# Mutating a minibinder against a MarR family regulator

The target is a DNA-binding MarR family transcriptional regulator from Brevundimonas.

Target sequence: MPNFAVTPQDYPGAVPGDFRLRSMDMAAAIQIARASAPAMTLTQLAVFLTIASEEGLRLKDLCARTRESQATISRSVGLLTTTGYRGTRKSGYGLVALLGDLNDGRVRRAALTADGRRLFAEIECAFQ

Starting binder sequence: MKEEEKKEFIREVLEEGEKEVEEILKKNLSPKQLMREVLILFVKMLQPLQKYGFSPDTVAKVLQEFVEWAGEKIPKVERKKN

In silico complex, binder last:
Amino acid sequence: MPNFAVTPQDYPGAVPGDFRLRSMDMAAAIQIARASAPAMTLTQLAVFLTIASEEGLRLKDLCARTRESQATISRSVGLLTTTGYRGTRKSGYGLVALLGDLNDGRVRRAALTADGRRLFAEIECAFQ
Amino acid sequence: MKEEEKKEFIREVLEEGEKEVEEILKKNLSPKQLMREVLILFVKMLQPLQKYGFSPDTVAKVLQEFVEWAGEKIPKVERKKN
Repeated sequence: MPNFAVTPQDYPGAVPGDFRLRSMDMAAAIQIARASAPAMTLTQLAVFLTIASEEGLRLKDLCARTRESQATISRSVGLLTTTGYRGTRKSGYGLVALLGDLNDGRVRRAALTADGRRLFAEIECAFQ
Repeated sequence: MKEEEKKEFIREVLEEGEKEVEEILKKNLSPKQLMREVLILFVKMLQPLQKYGFSPDTVAKVLQEFVEWAGEKIPKVERKKN
């Protein structure tokens, strides 16, 4: 896997104390996610972060937010759950749970598990 | 991919990213929510660069330029550290 991290000497203005975007903070956030789920793709990470930013989205809403196909979302969400994609694998990441909708039990909405919330909190710590 | 096509692809990725930052800023998000949206954007921008096999040096340069640009556009908020 290529390493996208940028060292502090490659980025002038390192270590300001204010709220500021830095490439090192973004790289650290991505590395925290990769350390916890090494097989997770960038697409799966984007889907995870989208769910973390707004729990309760339907899978169709995720397609719109991420601009990914239904097939990609279904597979990514499946791999993010505890059981993995359609039960052929027992190595799902366990970061997401699919919940039934209150008005229509056939509709599934995505939310974080406790592990997912823990990972997201660690990722957020990379910004301070 | 030809060199000119690579440059055009990078330009398109940056332009799309710039538009998305402007839309994020219009949402008047809290600083924490803003960082979440920007992180999601960064992850989405990396995917096409990796898919098309750009070198790690090129990817790092593109990200550094975008982060520096985005940092100038995002309002600085004085934050009291506990």

Every structure here, and every verdict on whether binding rises, falls or holds steady, is computed rather than measured.

## Step 1: Q64L

Q64L, in the binder's third helix, is computed to be unfavorable. The glutamine rests against target Y11, while the leucine variant cannot be placed reliably. This spot may prefer a polar side chain, though no new contacts are available to confirm it. The starting design stays.

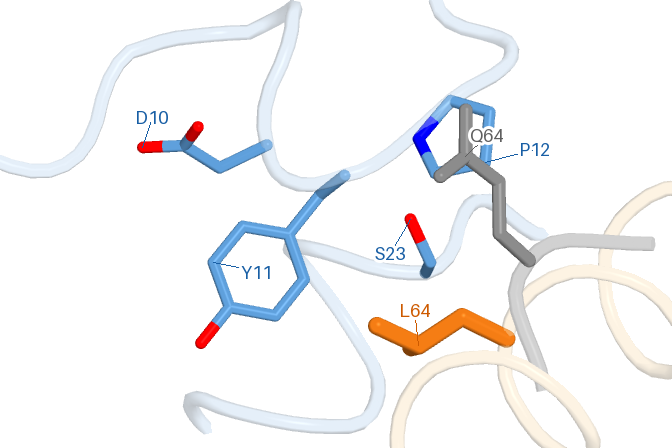
Q64L near target D10, Y11, P12 and S23, with the old side chain in gray, the new one in orange and target residues in blue. Throughout, dashed lines are the polar contacts of just the one model drawn; the text follows the consensus of the predictions, so the two can differ.

## Step 2: R79M

R79M, in the binder's C-terminal loop, comes out neutral and is not kept. The arginine has no consistent partner on the target, so removing its charge probably costs little. Where the methionine sits is uncertain.

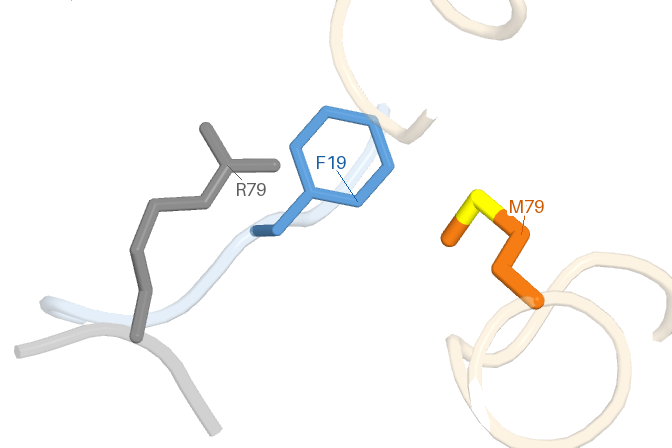
R79M near target F19, with the variant laid onto the earlier design's pose.

## Step 3: R79Y

An aromatic ring at the same position, R79Y, leaves predicted binding about where it was. An unengaged arginine gives way to a tyrosine with no dependable placement, and the starting design remains the best so far.

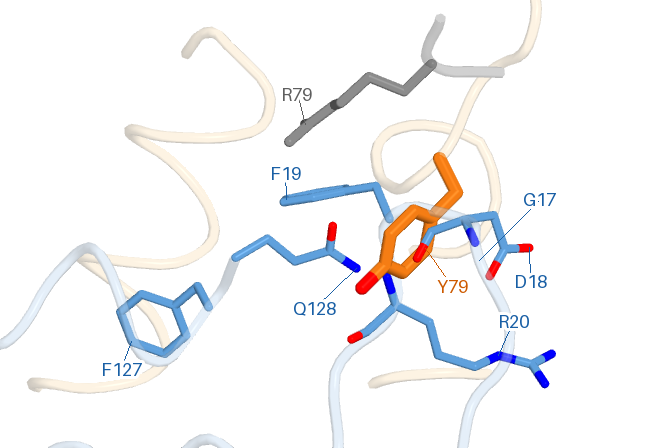
R79Y overlaid on the earlier pose, near target D18, F19, R20 and F127.

## Step 4: P31L

P31L, at the start of the binder's second helix, is computed to be strongly favorable. Proline touches target F19, whereas leucine reaches V15 as well. The binder shifts, bringing its F42 against target S23, its I74 against target V15 and its P75 against target A14.

The longer hydrophobic side chain seems to bridge nonpolar residues of the target loop, helping the binder's own loop settle alongside. P31L is carried forward.

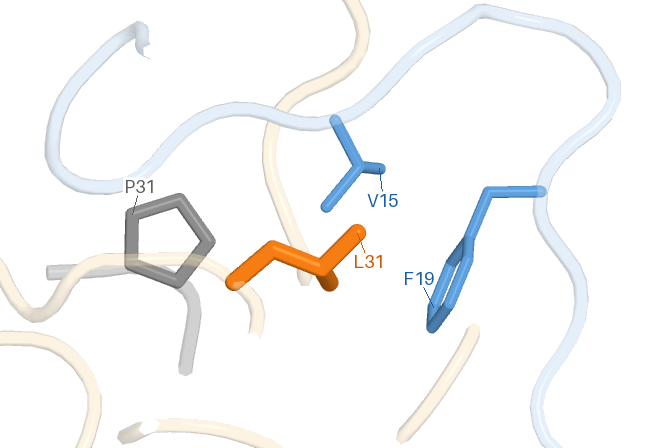
P31L with target V15 and F19.

## Step 5: N28Y

Added to the P31L design, N28Y makes no appreciable difference to the prediction and is dropped. This binder loop position leans on target P12 as asparagine and on target Y11 as tyrosine, apparently an even trade.

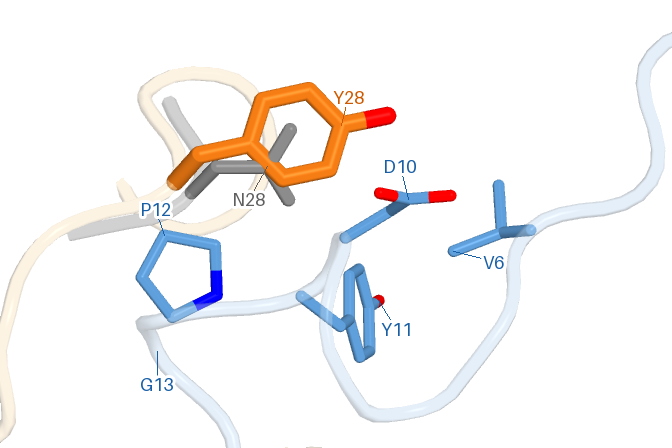
N28Y beside target D10, Y11, P12 and G13.

## Step 6: V67D

In the binder's third helix, V67D is computed to be strongly unfavorable. Valine nestles against target L21, R22 and S23, but the aspartate variant finds no reliable binding arrangement. Although target R22 offers an opposite charge, burying a carboxylate in place of a nonpolar group probably costs too much.

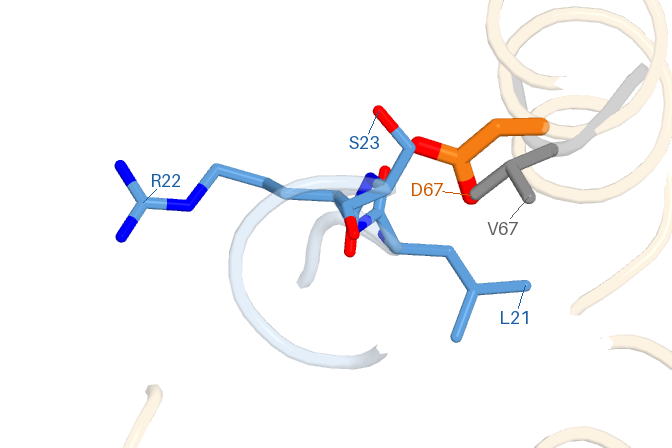
V67D laid onto the earlier pose, with target L21, R22 and S23.

## Step 7: V67R

V67R puts a positive charge there, and the computed effect is also very unfavorable. No well-defined arrangement replaces valine's fit against target L21, R22 and S23. Arginine may be too long and may repel target R22, but the failure of either charge suggests a preference for a nonpolar residue.

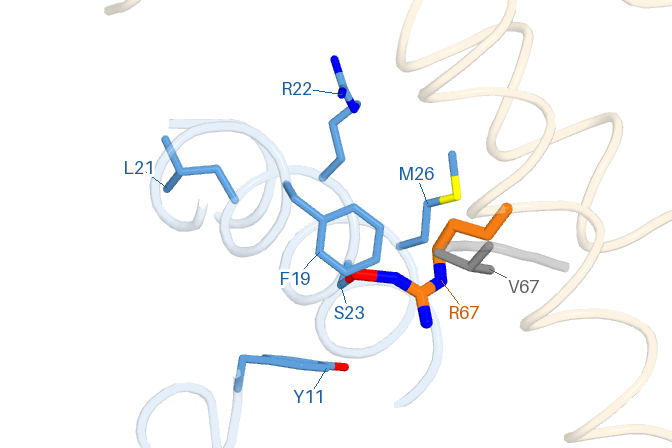
V67R among target L21, R22, S23 and M26.

## Step 8: P75D

The loop mutation P75D is computed to be highly unfavorable. Proline lies against target A14, and its backbone hydrogen-bonds to that of target V15. Aspartate only grazes target F19.

As the binder moves, its Q50 gains target L42, but its M35, F42 and I74 lose target F19, S23 and V15, respectively. Proline's rigid ring probably holds the loop in a shape suited to backbone pairing.

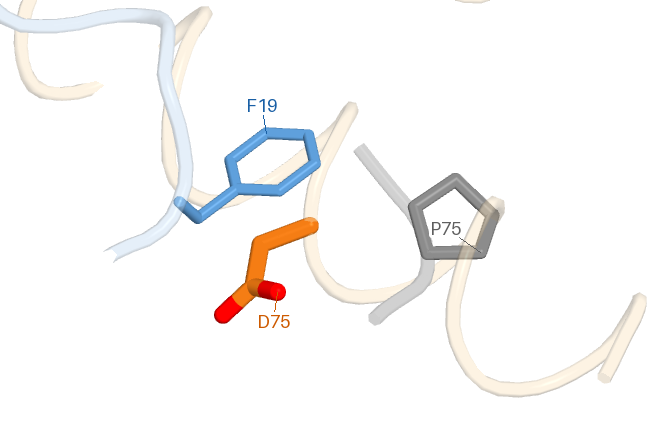
P75D near target F19, with the old binder laid onto the new pose.

## Step 9: V77N

For V77N, further along that loop, the prediction is strongly unfavorable. Valine touches target A14 and pairs its backbone with target V15 and G17, while asparagine makes no lasting contact. The pose changes, and binder I74 and P75 lose their hold on the target loop too. Valine favors extended backbones, which may explain why a side-chain swap undoes main-chain hydrogen bonds.

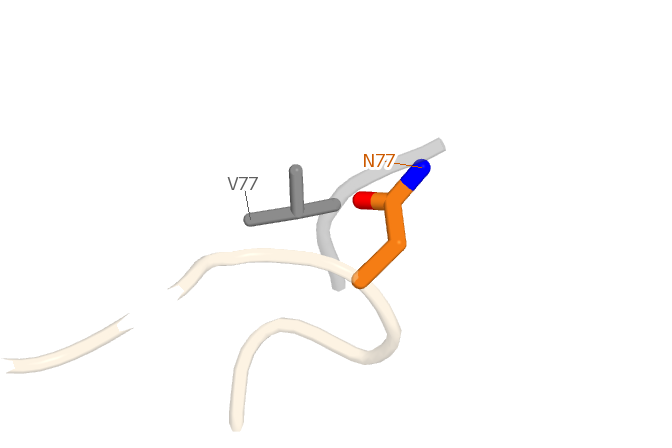
V77N with the old binder laid onto the new pose and no target residue close enough to draw.

## Step 10: L31S

L31S is computed to be very unfavorable relative to the best design so far. Leucine spans target V15 and F19, and with serine the complex becomes uncertain. A small polar side chain is presumably unable to cover this greasy patch.

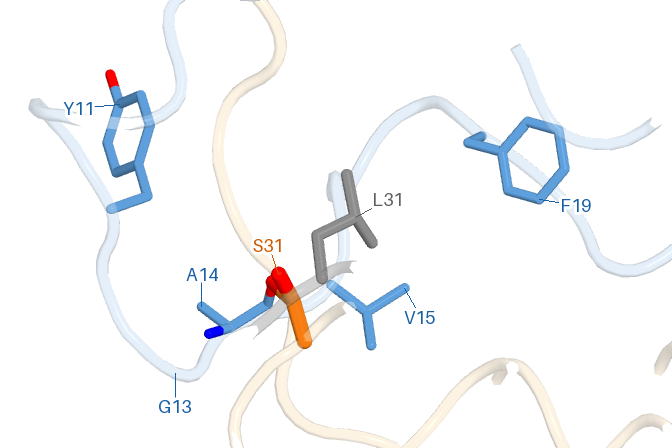
L31S near target A14, V15 and F19.

## Step 11: L31F

With L31F, the computed outcome is again strongly unfavorable. Phenylalanine touches target V15 and F19 just as leucine does, so the contacts alone do not explain the drop. Shape may matter as much as hydrophobicity, with a flat ring fitting less well than a branched chain. Leucine stays.

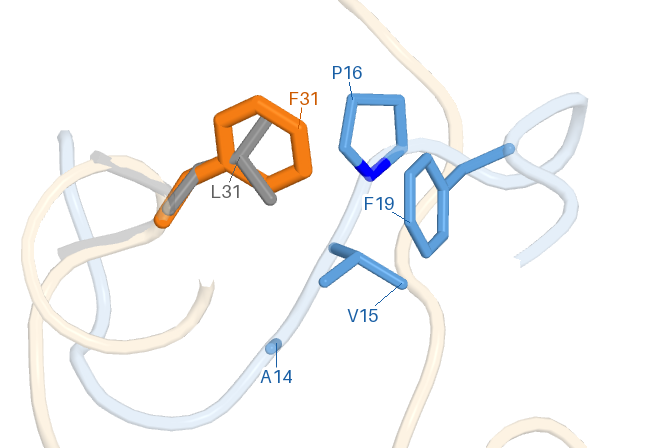
L31F with target A14, V15, P16 and F19.

## Step 12: F42Y

F42Y, in the binder's second helix, is computed to be favorable. Phenylalanine sits against target S23, M26 and I30. Tyrosine keeps the packing with M26 and I30 and forms a hydrogen bond to S23, which binder Q64 now touches as well.

The hydroxyl likely helps by satisfying a polar group at the edge of a hydrophobic surface. P31L/F42Y becomes the best design so far.

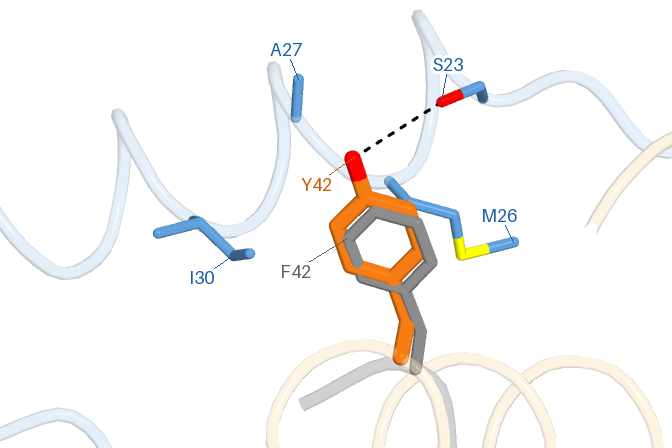
F42Y with target S23, M26, A27 and I30.

## Step 13: Q47S

On that new background, Q47S is computed to be strongly unfavorable. Glutamine extends from the second helix to target L42, while serine has no stable partner, probably because it is too short. The binder repositions, losing the hydrogen bonds from its L29 to target G13 and its Y42 to target S23, along with its I74 contact with target V15.

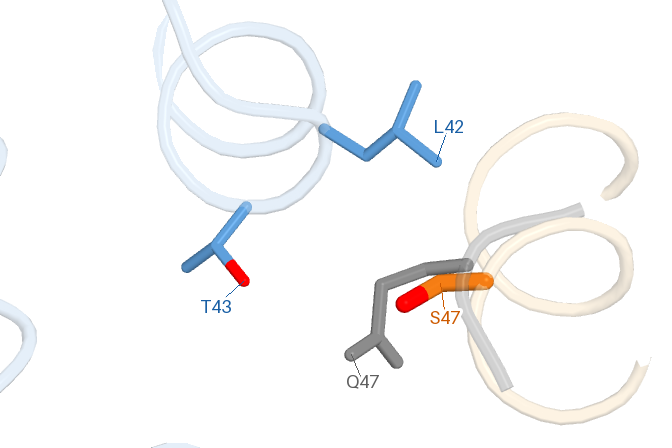
Q47S beside target L42 and T43.

## Step 14: R79Q

Predicted binding is essentially unchanged by R79Q, which is not adopted. Arginine has no regular contact, and glutamine merely brushes target P16, G17 and D18. Together with the methionine and tyrosine results, this suggests that binder position 79 contributes little.

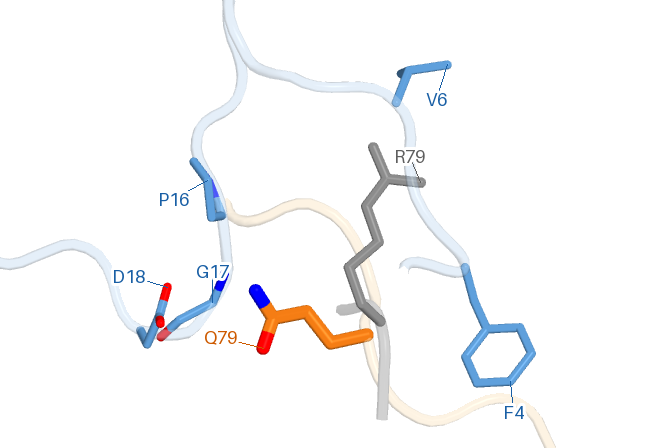
R79Q near target P16, G17 and D18.

## Step 15: I74T

I74T, in the binder's C-terminal loop, is computed to be highly unfavorable. Isoleucine presses against target V15, whereas the smaller, more polar threonine hardly reaches target L21.

In the altered pose, binder K32 gains a salt bridge to target E124 and binder Q47 a hydrogen bond to target T43, but binder K44 approaches the like-charged target R67. Binder L29 loses its backbone bond to target G13, and binder P75 and K76 lose their links to target V15. The polar gains apparently cannot make up for releasing the target loop.

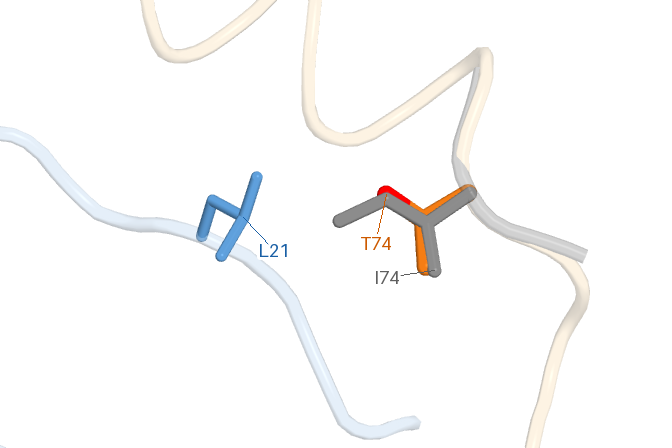
I74T near target L21, with the old binder laid onto the new pose.

## Step 16: L29W

The computed effect of L29W is neutral, so leucine is retained. The backbone hydrogen bond from this binder loop to target G13 survives, tryptophan adds packing against target G13, A14 and V15, and binder V77 picks up target A14. It is unclear why the extra contacts bring no benefit.

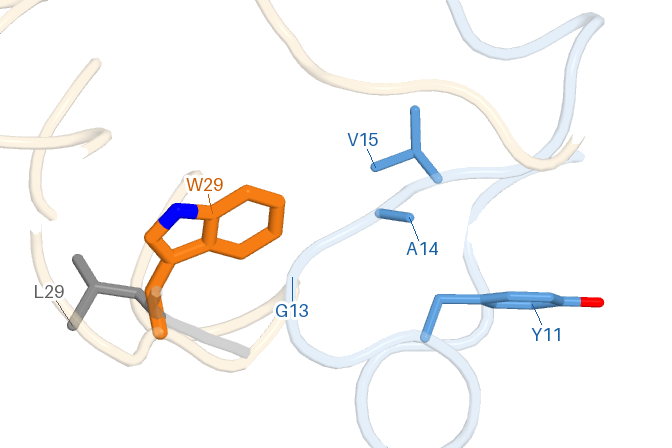
L29W alongside target Y11, G13, A14 and V15.

## Step 17: V67W

V67W is computed to be strongly unfavorable. Tryptophan contacts target M26 instead of valine's partners L21, R22 and S23. Binder Y42 gains packing against target S23, but binder Q64 loses it, and binder K76 leaves target V15. Read with the charged variants, this suggests a site that needs a side chain both compact and nonpolar.

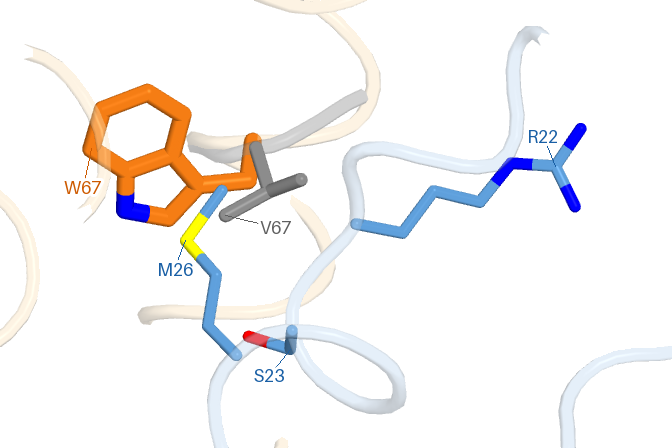
V67W near target R22, S23 and M26, with the old binder laid onto the new pose.

## Step 18: L39M

L39M, midway along the second helix, is computed to be very unfavorable. Leucine fills a hydrophobic pocket lined by target M26, A29, L49 and F127, while the methionine variant yields no trustworthy pose. Both residues are nonpolar, so the pocket may depend on leucine's branched, less flexible shape.

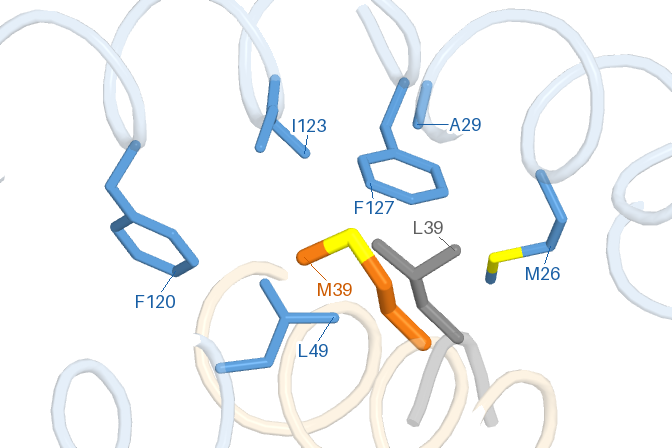
L39M among target M26, A29, L49 and F127.

## The final design

The best design overall is P31L/F42Y. It is computed to be far more favorable than the start, and its interface is predicted with confidence.

Final binder sequence: MKEEEKKEFIREVLEEGEKEVEEILKKNLSLKQLMREVLILYVKMLQPLQKYGFSPDTVAKVLQEFVEWAGEKIPKVERKKN

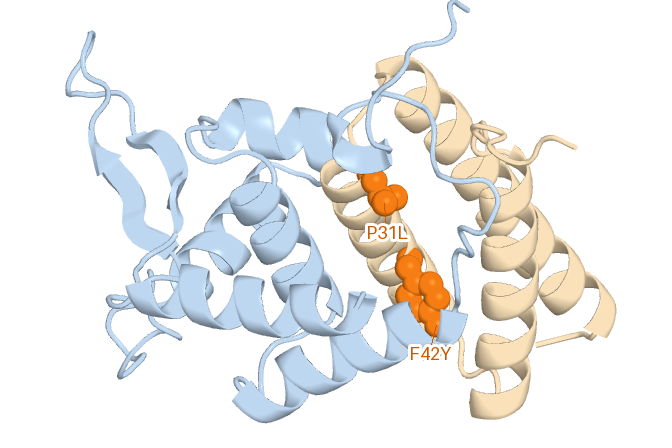
The final complex, with the target in pale blue, the binder in pale orange and the side chains changed by P31L/F42Y as orange spheres.

## What this target wants from a binder

The predictions favor a closely fitted hydrophobic face on the binder's second helix. That means leucine at 31 for target V15 and F19, leucine at 39 for the pocket around target M26, and tyrosine at 42 to combine packing with a hydrogen bond to target S23. Glutamine at 47 provides the reach to target L42. Binder M35, V38, I40 and V43 extend this face, and binder E16, R36 and E37 form modelled salt bridges with target R67, E124 and R65, respectively, though none of these was mutated.

They also favor backbone pairing with the target loop from G13 to G17, apparently supported by the binder's nonpolar I74, rigid P75 and branched V77. On the binder's third helix, compact valine is preferred at 67, and glutamine over leucine at 64.

The changes to avoid, by these predictions, are charge or bulk at binder position 67, polar replacements at 74, 75 and 77, and small polar residues at 31 and 47. Even hydrophobic swaps can be costly at 31 and 39. Larger aromatics at 28 and 29 and substitutions at 79 offer no computed gain.